The target was bacterial phosphopantetheine adenylyltransferase.

Target sequence: MKKKAVYAGTFDPFTNGHDDILKRALNLFDEVTVLVAVSPSKTPLFSAEQRVKMLEEHFKDDTQVRVDSWSGLLVDYAKKNNINTIIRGLRPTGDFEVEFQMASMNNKLYPEIETVFLMTEGQNYYISSSLIKEIYKHDGDVSEFVPAVINKWLVKA

Starting minibinder sequence: MWVGDIEIRVLPPIPPGVIKGRRRGVRATSDDFEMTFVLPEEDVPEFVRRLARAYREYLRRKAQ

Here is the predicted structure of the unmutated complex.
């Protein structure tokens, strides 16, 4: 059976930091779903549909990658799609308390679930979607922080 | 090693060619979760100490 994992985030936009985490995950799993989380409490730069489209374009030649979107609980998506592993990126300064709470709740809802953390490394440590959005909104050049496809969408918007 | 109800284990070395560089897994397991951390081997000792400290603090806050 294929080893499957899900990597979820708002990805607004998807960054080189996210891409690095995904690429490392592909060395551990046969298939990874990049799952765009839809949050009603946020005003995104791009719609969920737009975020899915740019990711599908970015990963068009990557047969191990699936792209999808989801507005419910992550563990419900994982259970419905027969996925037993959640991938998360973890910064060196990351807050373990939030991660302990989340892992415990997910396990109560889906006992077969496990969480695999991949540490952020190098210059990708400083790349966040929030920082990129800040630079972009002040007409700054963000091309060095996002994959080329994502930059193309940002330039057209 | 054990910290409260979790066992923290350093997993066997990841085979060469699977992941770039020397990486190790650190796994924290309890009745409540299974978490695996993949990080550079040289960072493991400090990471284990940091993880253990964080979990003790988590348990202290949970008990309040």
């Amino acid at each position: 059976m294929k080893k499957k994992a899900v990597y979820a985030g708002t990805f607004d936009p998807f960054t080189n930091g996210h891409d690095d985490i995904l690429k490392r995950a592909l060395n551990l799993f046969d298939e990874v779903t990049v799952l765009v989380a839809v949050s009603p409490s946020k005003t995104p730069l791009f719609s969920a549909e737009q975020r899915v489209k740019m990711l599908e374009e970015h990963f068009k030649d990557d047969t191990q990658v699936r792209v999808d979107s989801w507005s419910g609980l992550l563990v419900d998506y994982a259970k419905k799609n027969n996925i037993n592993t959640i991938i998360r990126g973890l910064r060196p300064t990351g807050d373990f308390e939030v991660e302990f709470q989340m892992a415990s709740m997910n396990n109560k809802l889906y006992p077969e679930i496990e969480t695999v953390f991949l540490m952020t490394e190098g210059q990708n440590y400083y790349i966040s979607s929030s920082l990129i959005k800040e630079i972009y909104k002040h007409d700054g050049d963000v091309s060095e922080f996002v994959p080329a496809v994502i930059n193309k969408w940002l330039v057209k918007a | 090693m054990w910290v409260g109800d979790i066992e923290i284990r350093v997993l066997p070395p990841i085979p060469p060619g699977v992941i770039k560089g020397r990486r190790r897994g650190v796994r924290a397991t309890s009745d409540d979760f299974e978490m695996t951390f993949v990080l550079p081997e040289e960072d493991v000792p400090e990471f284990v100490r940091r993880l253990a400290r964080a979990y003790r603090e988590y348990l202290r806050r949970k008990a309040q």

All structures and binding effects were computed rather than measured, and they may be mistaken.

The first mutant, D32E, was predicted to bind better than the starting binder and became the working design. In this binder loop, both aspartate and the longer glutamate only grazed the target's A103, S104 and N107, so the contacts did not explain the gain.

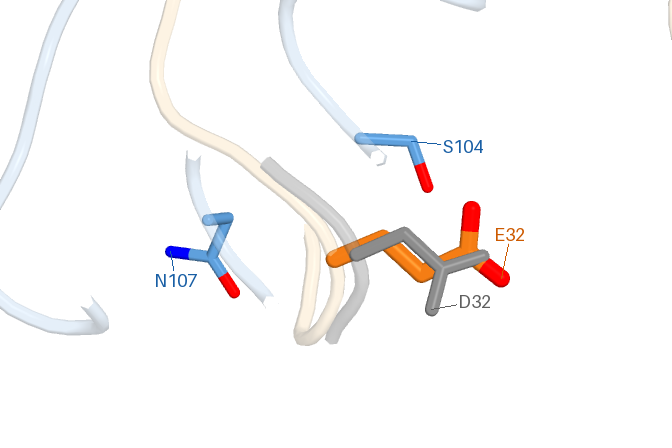
D32E beside target S104 and N107, with the old side chain in gray, the new one in orange and target residues in blue. The close-ups each come from a single predicted structure, whose polar contacts are dashed; the text counts only contacts that most of the models share.

R50E, in the binder's helix, was predicted to bind worse and was set aside. Arginine had hydrogen-bonded to the backbone of target P92 and rested against target F96. Glutamate, which is shorter and cannot donate that bond, scarcely reached F96, and binder L39 also lost contact with target M119. These losses may have mattered together in this particular design.

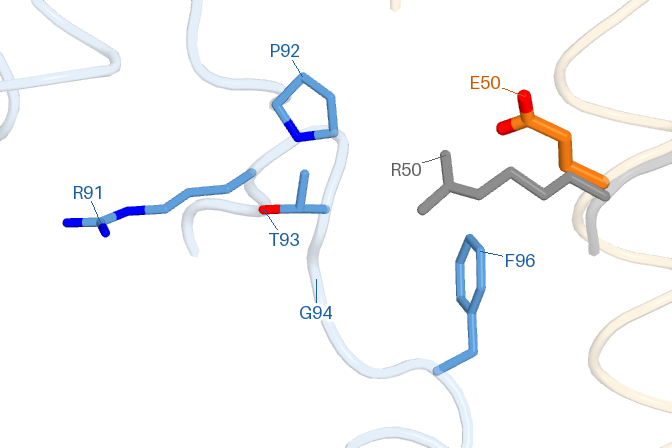
R50E with target R91, P92, T93, G94 and F96.

With A54E, predicted binding was worse, so alanine stayed. Its methyl group, on the binder's helix, had sat against target F96 and F100, whereas glutamate kept only F96. A charged group was probably a poor partner for these two aromatic rings.

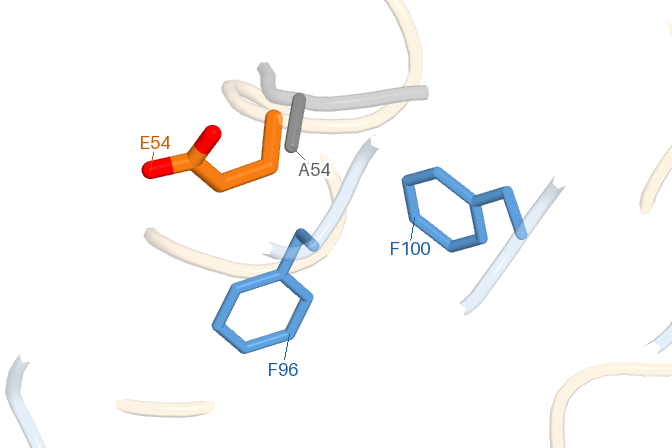
A54E with target F96 and F100.

A54I was predicted to bind about as well as the working design and was not kept. Like alanine, isoleucine touched both F96 and F100 of the target. Extra nonpolar bulk seemed tolerable in this background, but brought no benefit.

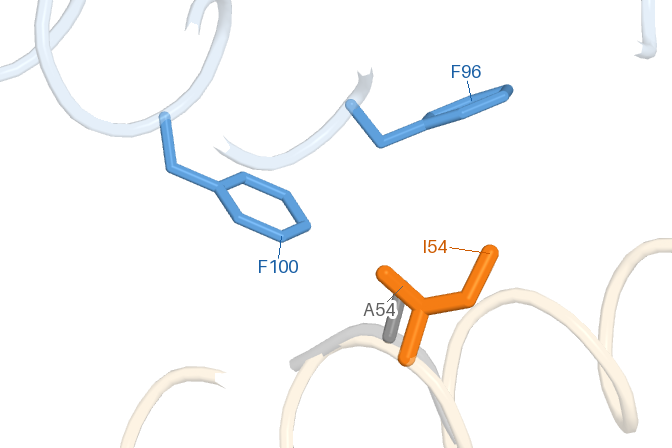
A54I with target F96 and F100.

The Y58A mutant was predicted to bind worse and was dropped. Tyrosine had reached from the binder's helix to lie against target E97 and F100, and alanine was almost out of range of both. Removing the ring presumably left part of that target helix uncovered.

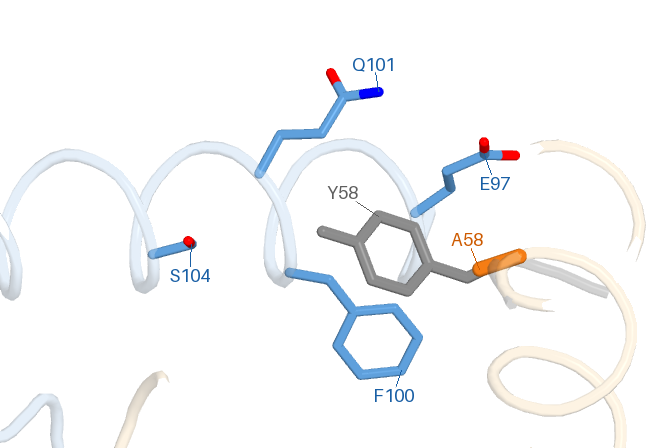
Y58A near target E97, F100, Q101 and S104.

For M35K, the prediction was far worse binding, and methionine was retained. From the binder strand that paired with the target's sheet, methionine had nestled among target E99, F100, A103 and F117. The mutant could not be placed reliably, so its contacts were unknown. The likely problem was the cost of burying a charge in a largely nonpolar pocket.

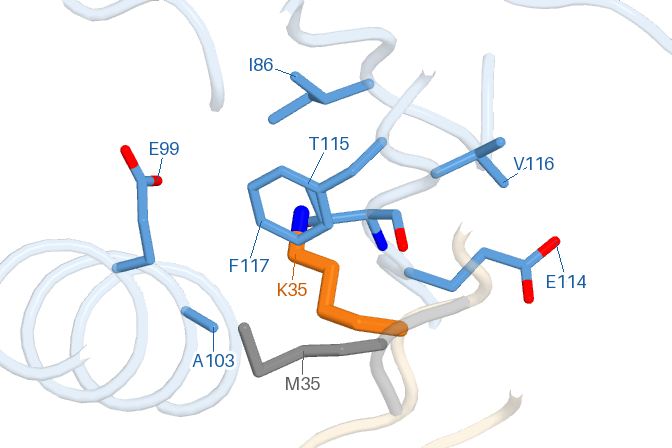
M35K laid onto the earlier design's pose, among target residues including E99, A103, T115 and F117.

M35Q was also predicted to bind far worse and was discarded. Again, no trustworthy bound arrangement emerged. Since glutamine is neutral and close to methionine in size, charge alone could not account for both results, and the pocket appeared to need a hydrophobic side chain.

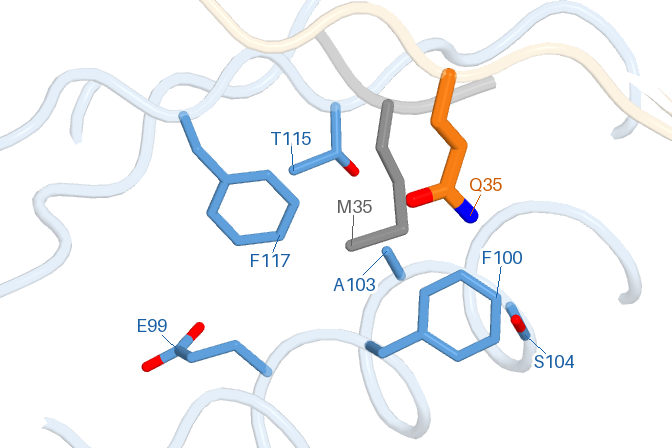
M35Q among target residues including E99, F100, A103 and F117.

Y55L was predicted to bind better, making D32E+Y55L the working design. Leucine lay against target F100, as tyrosine had. Elsewhere, binder E32 settled against target S104, while binder M35 drew away from target E99. The smaller side chain may have let the binder's helix seat differently without giving up its hydrophobic contact.

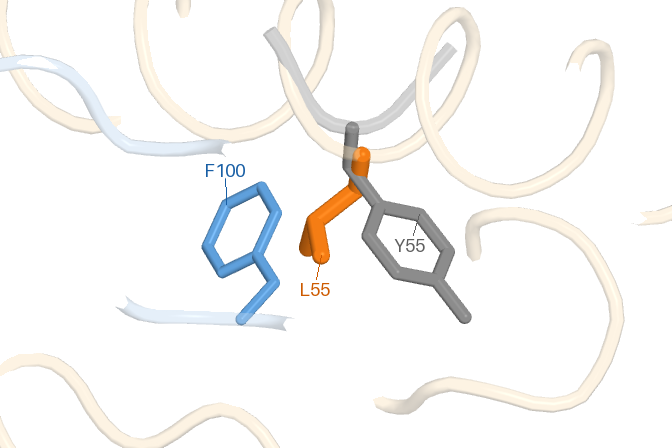
Y55L beside target F100.

One helical turn along, Y58L was predicted to bind far worse, and tyrosine stayed. Both side chains touched target F100, but the surroundings changed. Binder E32 lost its hydrogen bond and packing with target S104, binder F33 also came off S104, and binder M35 regained target E99. Together with Y58A, this suggested that the large tyrosine ring helped position the binder in a way smaller aliphatic groups could not.

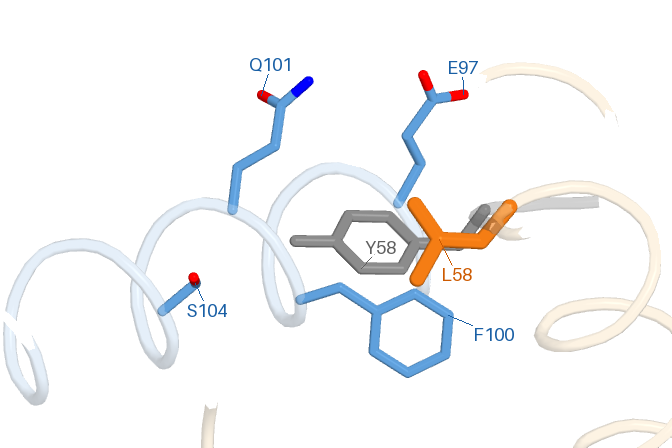
Y58L near target E97, F100, Q101 and S104.

The strand replacement T36F gave far worse predicted binding and was rejected. The backbone hydrogen bonds to target T115 and F117 survived, and the new ring added a contact with target V116. However, binder I14 parted from target L28, and binder F37 from target F96. Making room for the ring may have cost more packing than it supplied.

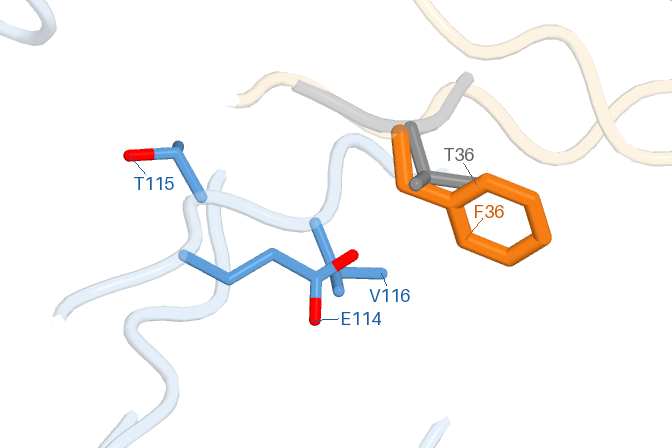
T36F alongside target E114, T115 and V116.

When R50E was made in D32E+Y55L, predicted binding was essentially unchanged, and arginine was kept. Glutamate gave up hydrogen bonds to the backbone of target P92 and G94 and only brushed target F96. This time no contact was lost elsewhere, so the earlier penalty seemed to depend on the surrounding design.

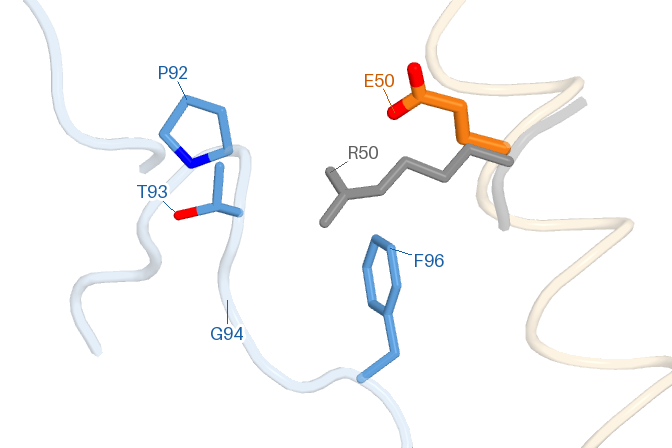
R50E with target P92, T93, G94 and F96.

A54I, repeated in the same background, was predicted to bind worse and was left out. Isoleucine still met target F96 and F100, but nearby binder L51 lost its contact with F96. The branched side chain may have fitted less easily once its neighbor was L55, since the same replacement had been neutral beside Y55.

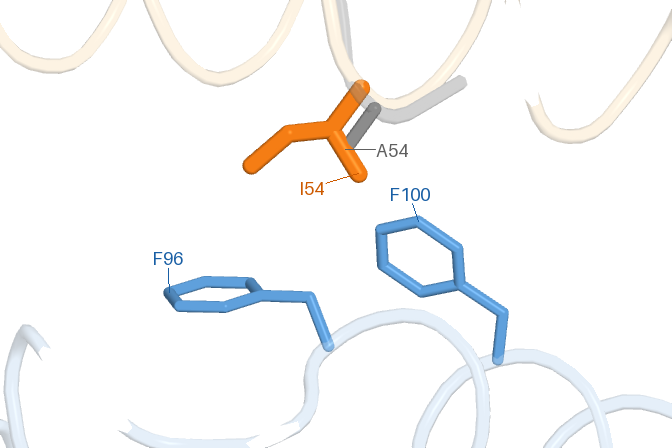
A54I next to target F96 and F100.

E34V was predicted to bind better, and the working design became D32E+E34V+Y55L. Glutamate had placed its negative charge close to that of target E114. Valine kept both the packing against E114 and the backbone hydrogen bond to target T115. Relief of charge repulsion was the likely benefit, perhaps helped by valine's preference for strands. Binder L51 left target F96 here too, so that loss alone was unlikely to explain the A54I result.

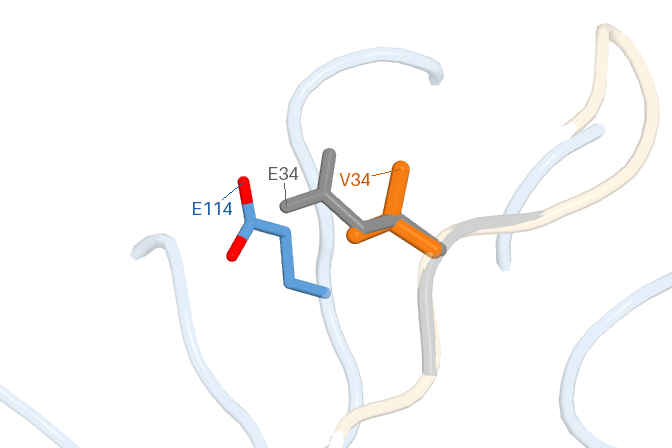
E34V beside target E114.

The F37L mutant was predicted to bind far worse and was not carried forward. Phenylalanine had extended from the binder's pairing strand to target L90, F96 and F117, while the leucine variant had no dependable placement on the target. Hydrophobicity alone seemed insufficient, and bridging those residues probably took the size and flat face of the ring.

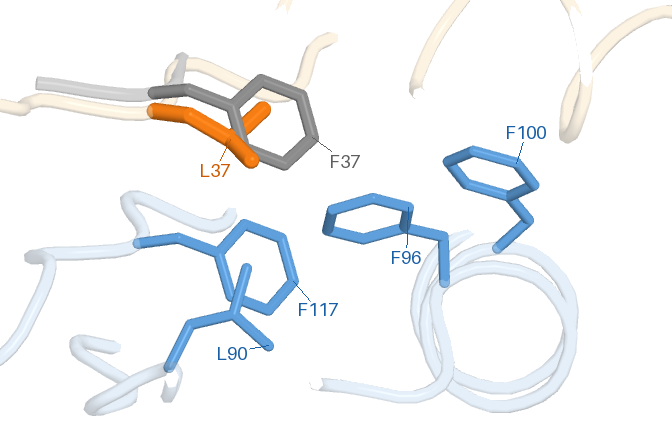
F37L among target L90, F96, F100 and F117.

With M35R, predicted binding was far worse, so methionine remained. It had been in contact with target F100, A103 and F117, whereas the mutant's position was too uncertain to interpret. Arginine thus behaved like lysine and glutamine, supporting the inference that this pocket disfavored polar end groups.

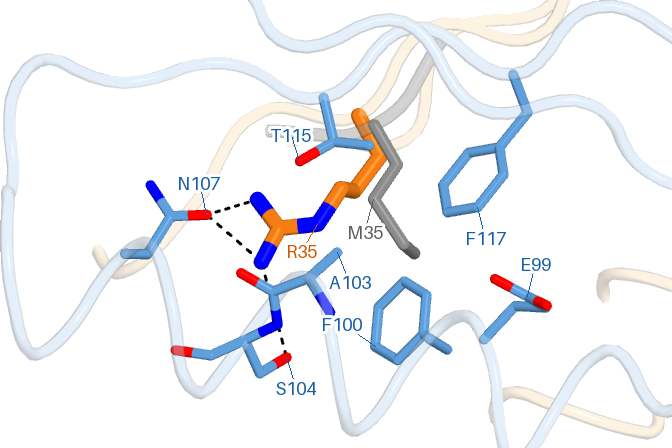
M35R among target residues including E99, F100, A103 and F117.

R50I was predicted to bind much like the working design, which stayed as it was. Isoleucine preserved the packing against target F96 but lacked arginine's hydrogen bond to the backbone of target P92, suggesting that the bond contributed little here.

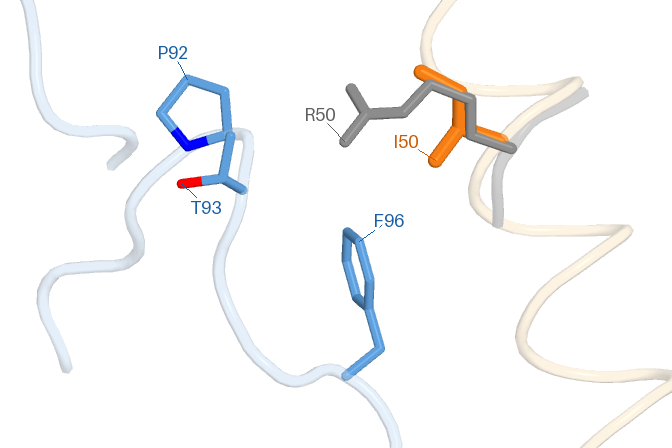
R50I with target P92, T93 and F96.

R50L likewise left predicted binding about the same and was not adopted. Leucine leaned on target F96 without bonding to target P92. Binder Y58 picked up a contact with target Q101, to no evident advantage.

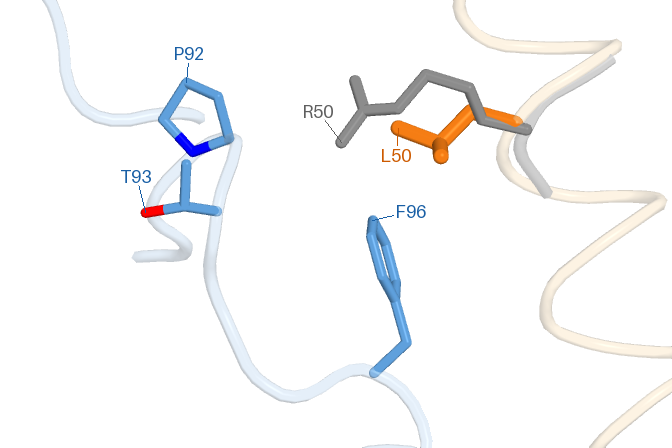
R50L with target P92, T93 and F96.

R50Q was predicted to bind neither better nor worse, and arginine stayed. Glutamine made only glancing contact with target P92 and F96. In this background, both the hydrogen bond and the packing of binder R50 therefore appeared dispensable.

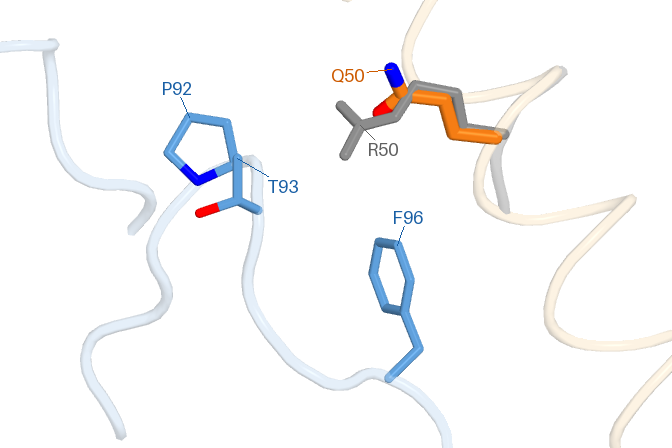
R50Q with target P92, T93 and F96.

The best design overall was D32E+E34V+Y55L. It was predicted to bind far better than the starting binder, and its interface was modelled with confidence.

Final sequence: MWVGDIEIRVLPPIPPGVIKGRRRGVRATSDEFVMTFVLPEEDVPEFVRRLARALREYLRRKAQ

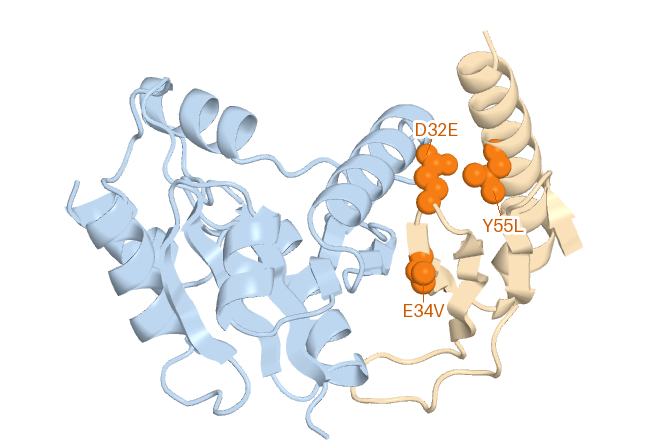
The whole final complex, with the target in pale blue, the binder in pale orange and the side chains that differ from the start as orange spheres.

Taken together, the predictions favored a binder that paired one strand with the backbone of target T115 and F117, through binder positions 34, 36 and 38, and covered the hydrophobic surface around target F96, F100 and F117. On that binder strand, they favored flexible, nonpolar M35, aromatic F37, compact T36, and an uncharged valine at 34 opposite target E114. On the binder's helix, they favored small A54, leucine over tyrosine at 55, and the full tyrosine side chain at 58. Glutamate was preferred to aspartate at binder position 32, where it hydrogen-bonded to target S104 in the final model. Binder position 50 accepted varied side chains once L55 was present.

The binder replacements to avoid, according to the predictions, were polar or charged residues at 35, smaller aliphatic groups in place of the rings at 37 and 58, a bulky ring at 36, acidic residues at 34 and 54, and extra bulk at 54 alongside L55.